The surface of dynein light chain that this nanobody covers is made up of one face of a helix, a short strand and the loop near the N terminus. The helix exposes several acidic side chains, while the strand is rich in valine and isoleucine.

Target sequence: MSKPVEHKVVIKSVDMADEMQTDCIDVITSAVEKFSVEKDMAASIKREFDKKYQPTWHCIVGKRFGSYVTHETRHFIYMYIDEYAVLLFKSG

Starting nanobody: QVQLQESGGGLVQPGGSLRLSCAASGSNLNIAGFGWYRQPPGKQREWVATISSSGRTRYADSVKGRFAISRDNAKNTVYLQMNDLKPEDTAVYYCNALANKELSWGQGTQVTVSS

Co-folded model of the target and the binder:
Amino acid sequence: MSKPVEHKVVIKSVDMADEMQTDCIDVITSAVEKFSVEKDMAASIKREFDKKYQPTWHCIVGKRFGSYVTHETRHFIYMYIDEYAVLLFKSG
Amino acid sequence: QVQLQESGGGLVQPGGSLRLSCAASGSNLNIAGFGWYRQPPGKQREWVATISSSGRTRYADSVKGRFAISRDNAKNTVYLQMNDLKPEDTAVYYCNALANKELSWGQGTQVTVSS
């Protein structure tokens, strides 16, 4: 019986409280495990964060993209999980 | 590079208790949080509990009131106290740690709840 897939997670840039960062890891890992399409991953992550931390969150999931955004203080994370880059931030 | 070592698993009767430990080692440890996950036989891995650097805890609904996560920052160790164990708690338990902006996983420890 094989071990479950252990995801490689690296935070590249963050302005976010530690407990919110751990929530990010939990939610993003679950999304990557559940969905195969980046858009569905992003939708799932955004909806969870809107629910937990109130609107309005934005999420981009992809393998290669540039980004430049303005975010609310303490509500920004840019991280990799396996081959995916995930940008998650609150603005609005 | 962070290394995680779980211990404390074993065979226990229903209603019993176990305490899992997970020690983090490595240089320049700045651990934002620890988590416990489990993989029941034939099922996907599921989240159990998380503890942040400030000590804030969160639990899956299935374990609330029975399990308690805690950490000893001086030892860079996370614990999972599991009380009132049930057969459905049977799983391989894994710890992880968000350390130095990287997520690291332990190798897992088997917990079996059986008569």

All structures and outcomes described here come from computation, not from experiment. Residues are numbered sequentially along each chain, without an antibody numbering scheme. Each variant is made from, and compared with, the template, meaning the best design so far. The first template is the starting nanobody, which has no reliable modelled position on the target.

## Variant 1: positions 52 and 53

Replacing S with T at position 52 and S with A at position 53, both in CDR2, is predicted to render the binder less potent than the template. Neither design can be placed on the target with confidence, so contacts cannot explain the difference. Both serines stay.

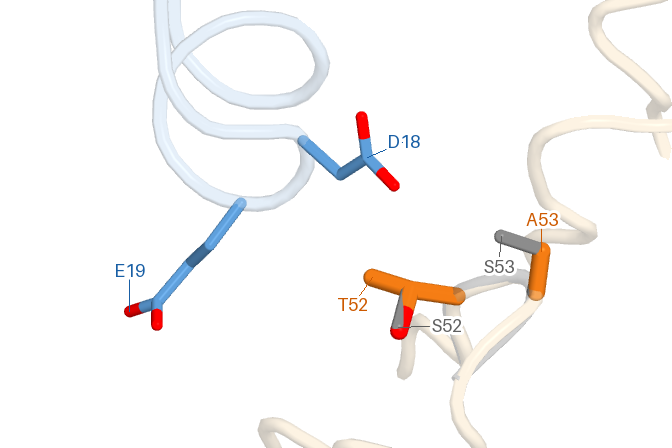
S to T at position 52 and S to A at position 53 near target D18 and E19, with the old binder laid onto the new pose; old side chains are gray, new ones orange and target residues blue. These views use one predicted model apiece and draw its polar contacts as dashes; the text goes by what most predictions agree on, which may be fewer bonds.

## Variant 2: position 103

On this prediction, L to P at position 103, in CDR3, would make binding weaker. Proline removes a backbone NH and constrains the loop, but the pose is uncertain before and after, so no particular contact can be blamed. The leucine is retained.

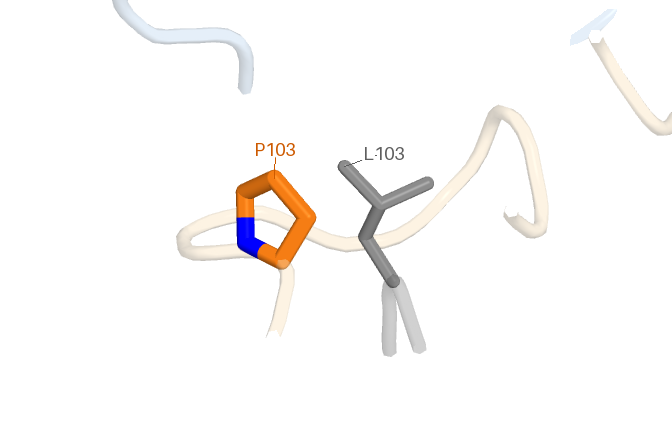
L to P at position 103, with the old binder laid onto the new pose and no target residue close enough to draw.

## Variant 3: position 33

G to W at position 33, in CDR1, seems to help predicted binding greatly. The nanobody now takes a defined position, in which W33 lies against D18, T22 and I25 of the target helix and forms a hydrogen bond to its Q21.

Glycine has no side chain to offer, whereas the indole ring is broad enough to span successive helical turns and carries an NH donor. That combination probably anchors the binder. This variant becomes the template.

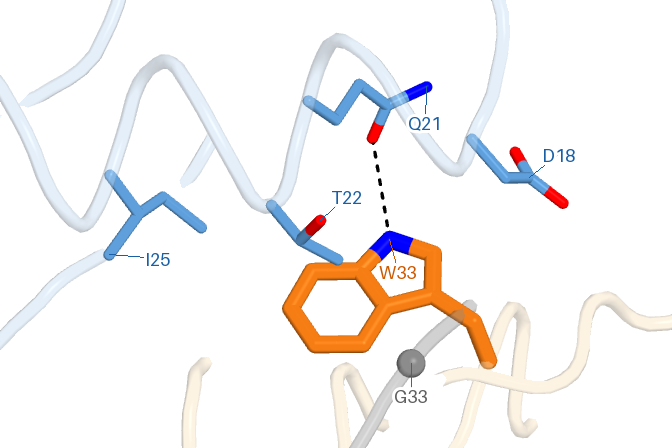
G to W at position 33, with target D18, Q21, T22 and I25.

## Variant 4: position 52

With S to T at position 52 made on its own, predicted binding goes down. Threonine rests against target D18 as serine does, but binder W33 loses its hydrogen bond to target Q21. The added methyl group may disturb the seating of the nearby tryptophan. The template is unchanged.

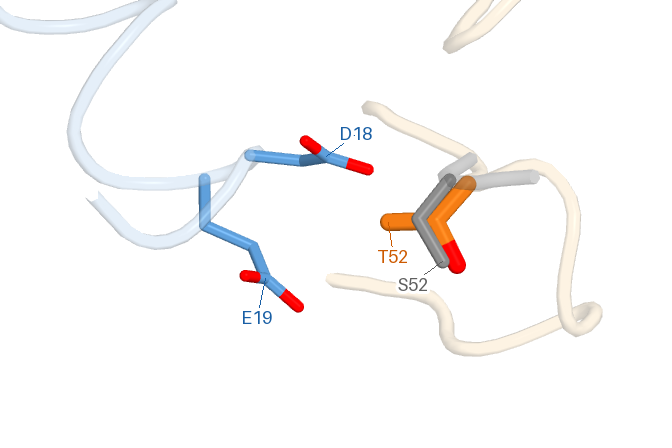
S to T at position 52, with target D18 and E19.

## Variant 5: position 32

For A to V at position 32, in CDR1, the computed verdict is a loss. Either side chain only grazes target D18. Farther away, binder E102 loses contact with target V10, and binder W105 with target E6, which suggests that the branched side chain shifts the way the binder sits. Valine is not adopted.

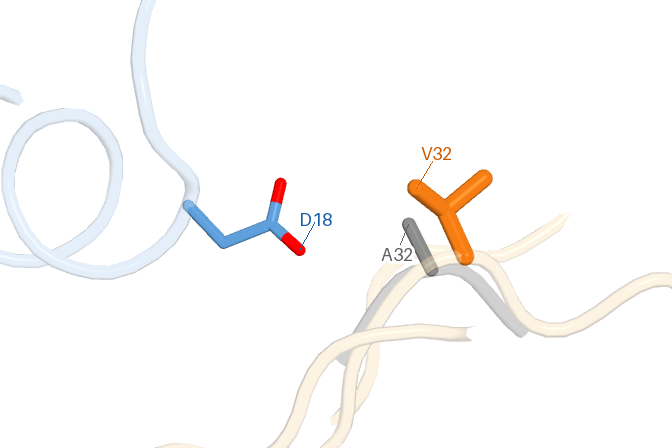
A to V at position 32, with target D18.

## Variant 6: position 98

L to Y at position 98, in CDR3, is expected to leave the binder far less potent. The leucine makes a hydrophobic contact with I11 on the target strand; with tyrosine, the complex has no dependable pose. A larger, rigid ring with a polar tip may fit poorly here, and L98 stays.

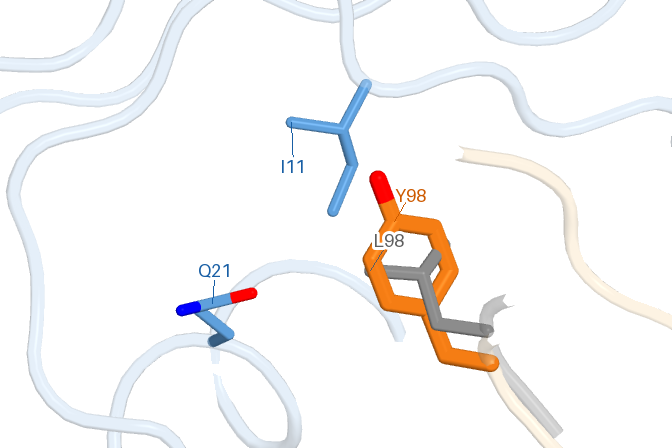
L to Y at position 98, with target I11 and Q21.

## Variant 7: positions 32 and 101

Together, A to S at position 32 and K to N at position 101 would, as modelled, make binding stronger. Residue 32 still only brushes target D18, and residue 101, in CDR3, keeps its main-chain hydrogen bond with the backbone of target I11.

The new contacts lie elsewhere. Binder W33 now also leans on target Q21, and binder S53 gains hydrogen bonds to target D18, including one involving the backbone. The binder appears to settle more closely on the helix, although neither replacement can be credited alone. Both enter the template.

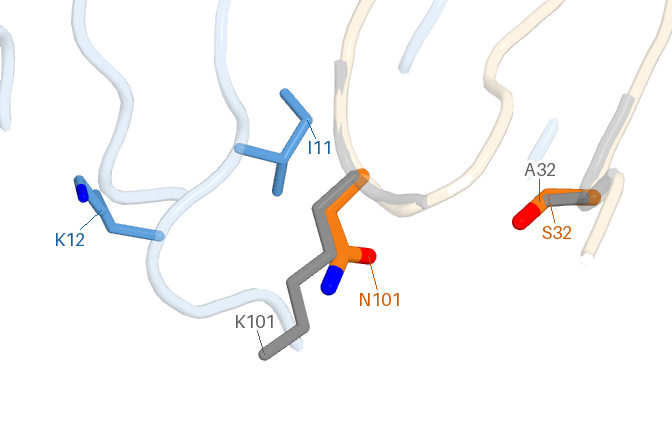
K to N at position 101 and A to S at position 32, with target I11 and K12.

## Variant 8: positions 101 and 103

N to E at position 101, combined with L to E at position 103, seems to hurt predicted binding severely. In the template these residues pair backbone to backbone with target I11 and V9, respectively, and the leucine side chain also covers V9. The variant cannot be placed reliably.

Carboxylates are costly to strip of water beside a nonpolar strand, which may explain the loss, but the separate effects are unknown. The pair is discarded.

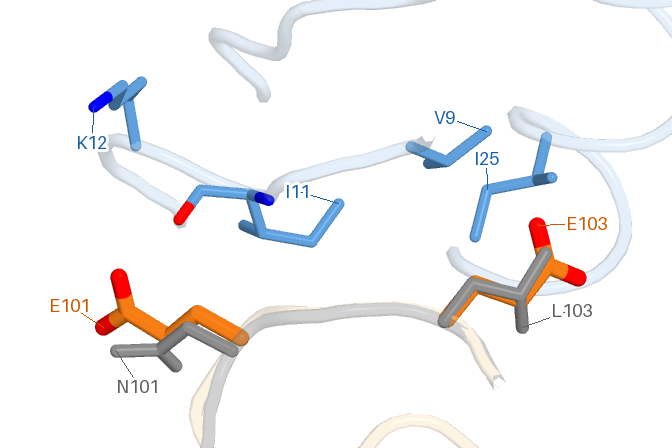
N to E at position 101 and L to E at position 103, laid onto the template's pose, with target V9, I11, K12 and I25.

## Variant 9: positions 53 and 103

When S to T at position 53 accompanies L to I at position 103, computed binding falls. Threonine preserves the hydrogen bonds to target D18. Isoleucine keeps the backbone bond and packing with target V9, and also reaches target I25. The contacts do not explain the decline, and neither replacement is kept.

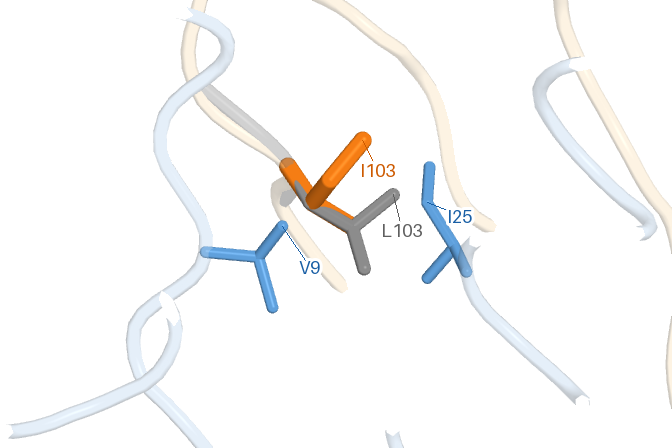
L to I at position 103, with target V9 and I25.

## Variant 10: position 52

S to T at position 52, now in the template carrying S32 and N101, registers as a predicted loss. Its own contact with target D18 persists, but binder W33 no longer packs against target Q21, and binder S53 loses its backbone hydrogen bond to D18. Again the extra methyl seems to unsettle its neighbours, and serine remains.

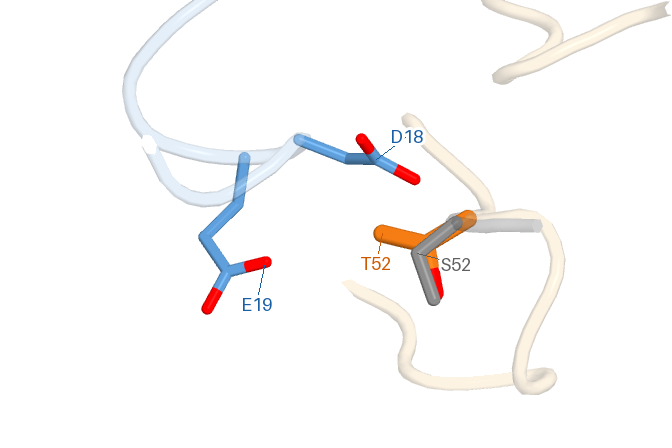
S to T at position 52, beside target D18 and E19.

## Variant 11: positions 33 and 103

W to R at position 33, with L to I at position 103, is predicted to render the binder much less potent. The template's indole lies along the target helix and its leucine against target V9, whereas the variant has no settled pose.

Since isoleucine at 103 is compatible with a defined pose in variant 9, suspicion falls on arginine, a flexible, charged substitute for a broad ring, though it is not tested alone. The template stands.

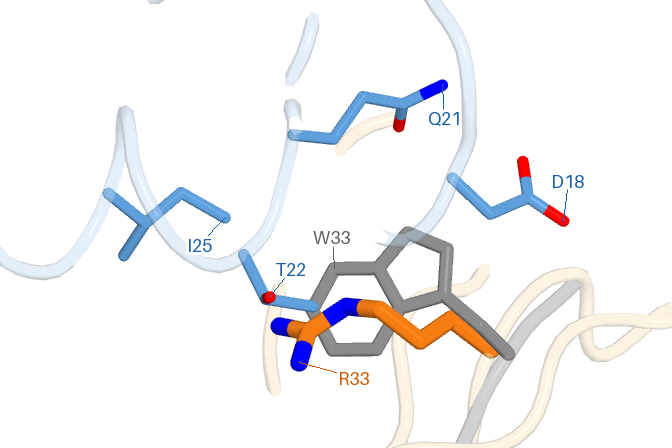
W to R at position 33, laid onto the template's pose, with target D18, Q21, T22 and I25.

## Variant 12: position 54

On this prediction, S to D at position 54 would make binding scarcely different. Neither residue at this CDR2 position holds a lasting contact with the target, which probably explains why a negative charge is tolerated despite the acidic helix. The template keeps serine.

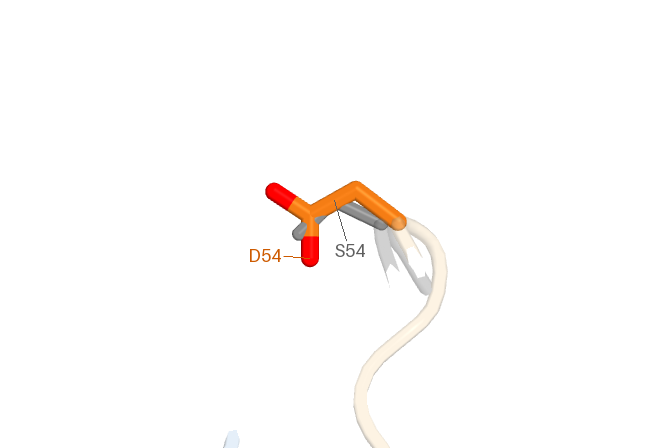
S to D at position 54, with no target residue near enough to draw.

## Variant 13: position 56

R to Y at position 56, in CDR2, appears to hurt modelled binding. Arginine forms a salt bridge with target E19, while the uncharged tyrosine finds no consistent partner. Binder W33 also loses its packing against target Q21. Giving up a charge pair with nothing in return is the likely cost, and R56 is retained.

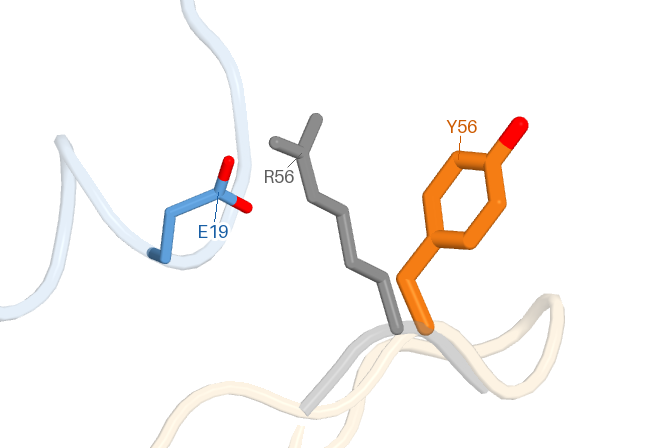
R to Y at position 56, with target E19.

## Variant 14: position 101

With N to L at position 101, predicted binding stays about where it is. The backbone hydrogen bond with target I11 survives, and leucine adds packing against that residue to no evident benefit. This position seems to contribute mostly through its main chain. Asparagine stays.

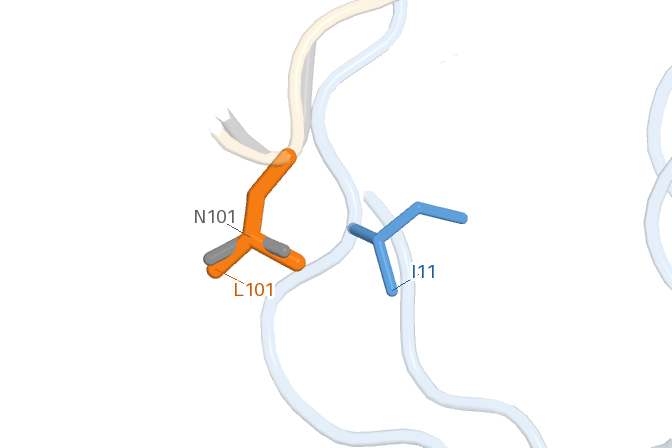
N to L at position 101, with target I11.

## Variant 15: positions 50 and 98

For T to K at position 50 with L to I at position 98, the computed verdict is a large loss. In CDR2, threonine only skims target E19 and T22, whereas lysine packs against and hydrogen-bonds to T22 and forms salt bridges with target D23 and D26. Binder R58, Y94 and N101 also gain contacts, with target D23, K3 and I11 respectively.

Against this, residue 98 leaves target I11 for I25, binder W33 loses both its packing and its hydrogen bond with target Q21, and binder S53 loses its backbone bond to target D18. New salt bridges apparently cannot repay the disturbed fit. The responsibility cannot be divided, and both replacements are dropped.

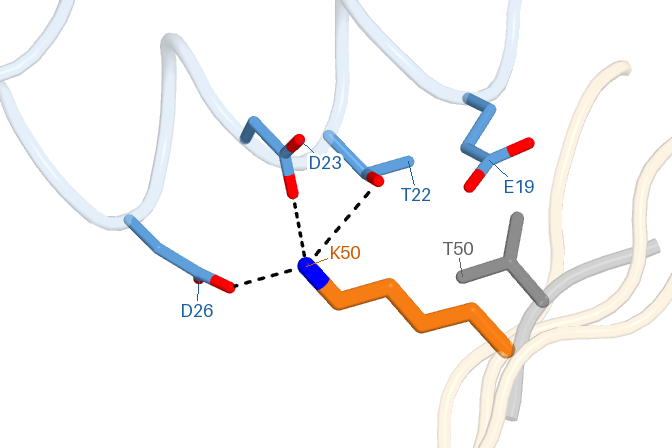
T to K at position 50, with target E19, T22, D23 and D26.

## Variant 16: position 52

S to I at position 52 is expected to make the binder far less potent. Isoleucine touches target E19 as well as D18, and binder T50 comes to rest on target T22. However, binder W33 loses its hydrogen bond and packing with target Q21, and binder S53 its backbone bond to D18.

The penalty grows from threonine to isoleucine, suggesting little room for a branched side chain. Serine is kept.

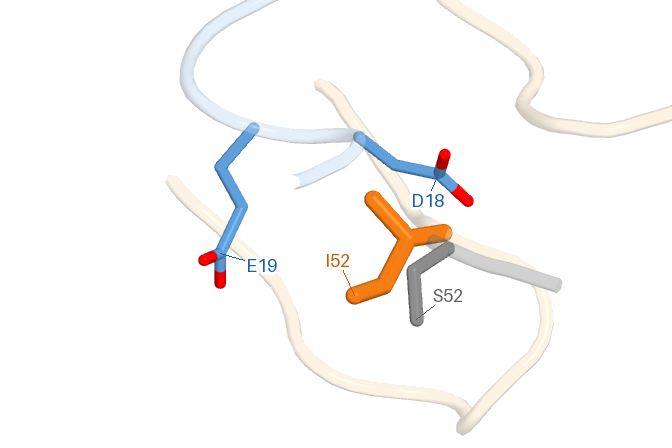
S to I at position 52, with target D18 and E19.

## Variant 17: position 98

As modelled, L to D at position 98 would make binding much weaker. A short, charged side chain replaces the hydrophobic partner of target I11, and the pose becomes uncertain. Taken with the tyrosine and isoleucine variants, this suggests that the site favors both the shape and the nonpolar character of leucine, which stays.

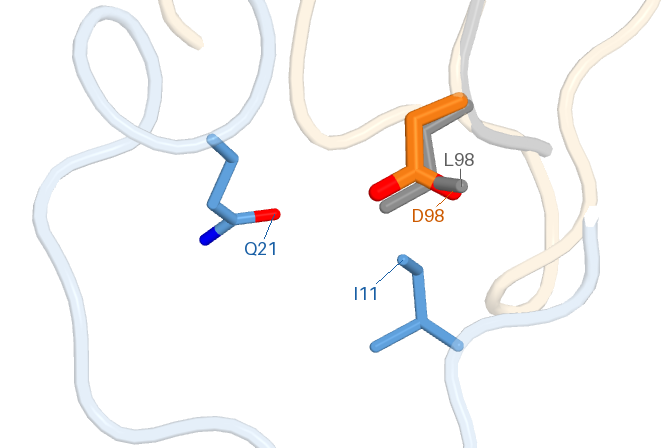
L to D at position 98, laid onto the template's pose, with target I11 and Q21.

## Variant 18: position 99

A to V at position 99, in CDR3, seems to help predicted binding. Neither residue is in steady contact with the target. Binder Y94 gains packing against target K3, while binder W33 gives up packing against target Q21 but keeps the hydrogen bond. This exchange does not clearly explain the gain; valine may act by shaping the loop. The variant becomes the template.

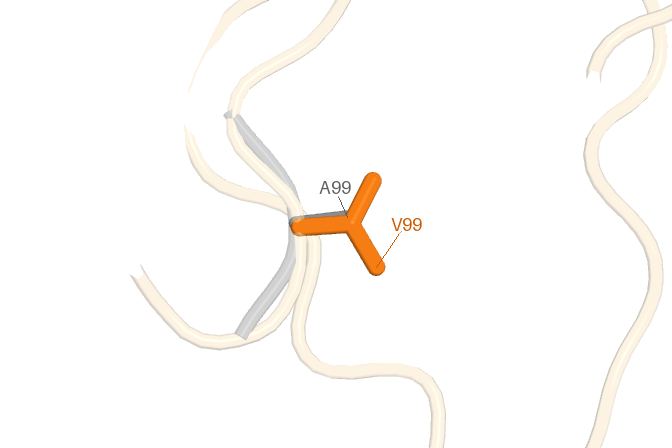
A to V at position 99, with no target residue within drawing distance.

## Variant 19: position 58

With R to H at position 58, in CDR2, computed binding holds roughly level. Histidine lies against target E19 as arginine does and adds a hydrogen bond to it. Meanwhile binder R56 loses its salt bridge to E19, and binder Y94 its contact with target K3. These changes may offset one another, and the template keeps arginine.

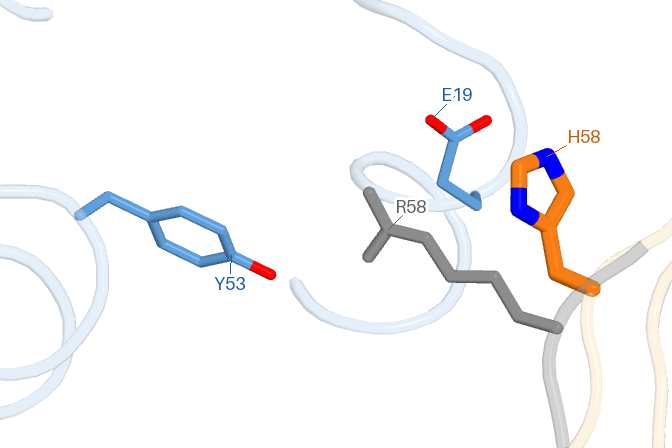
R to H at position 58, with target E19 and Y53.

## The resulting interface

The best design overall is variant 18, which carries A to S at position 32, G to W at position 33, A to V at position 99 and K to N at position 101. It has a confidently modelled interface and is predicted to bind far better than the starting nanobody.

Final sequence: QVQLQESGGGLVQPGGSLRLSCAASGSNLNISWFGWYRQPPGKQREWVATISSSGRTRYADSVKGRFAISRDNAKNTVYLQMNDLKPEDTAVYYCNALVNNELSWGQGTQVTVSS

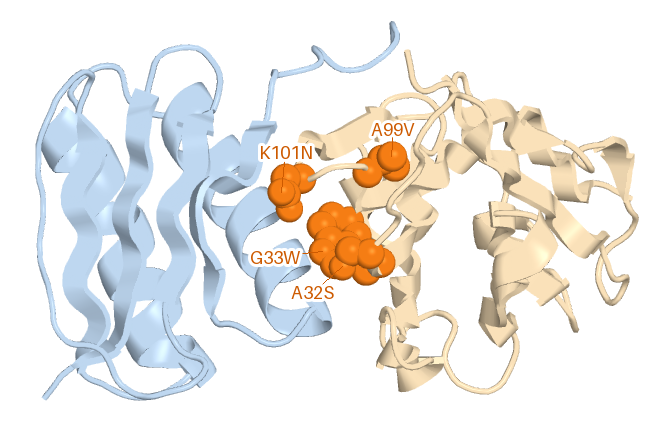
The whole final complex, with the target pale blue, the binder pale orange and the side chains that differ from the start as orange spheres.

On the target helix, the predictions favor a broad aromatic anchor, binder W33, that covers D18, T22 and I25 and hydrogen-bonds to Q21. Small serines at binder positions 52 and 53 suit target D18, while target E19 is best met by a positive charge or hydrogen-bond donor from positions 56 and 58.

Along the target strand, they favor leucines at binder positions 98 and 103, against I11 and V9, with backbone pairing from positions 101 and 103. Asparagine and leucine serve about equally at 101, and valine at 99 appears to help indirectly. The framework completes the modelled interface, though its positions are untested: binder Y37 meets target D26, and binder Q39, R45, Y94 and W105 meet the target's N-terminal loop.

The predictions argue against branched side chains at 32 and 52, tyrosine at 56, tyrosine or aspartate at 98, proline at 103 and paired glutamates at 101 and 103. They also disfavor extra contacts gained at the expense of the hydrogen bonds from binder W33 and S53 to the target helix.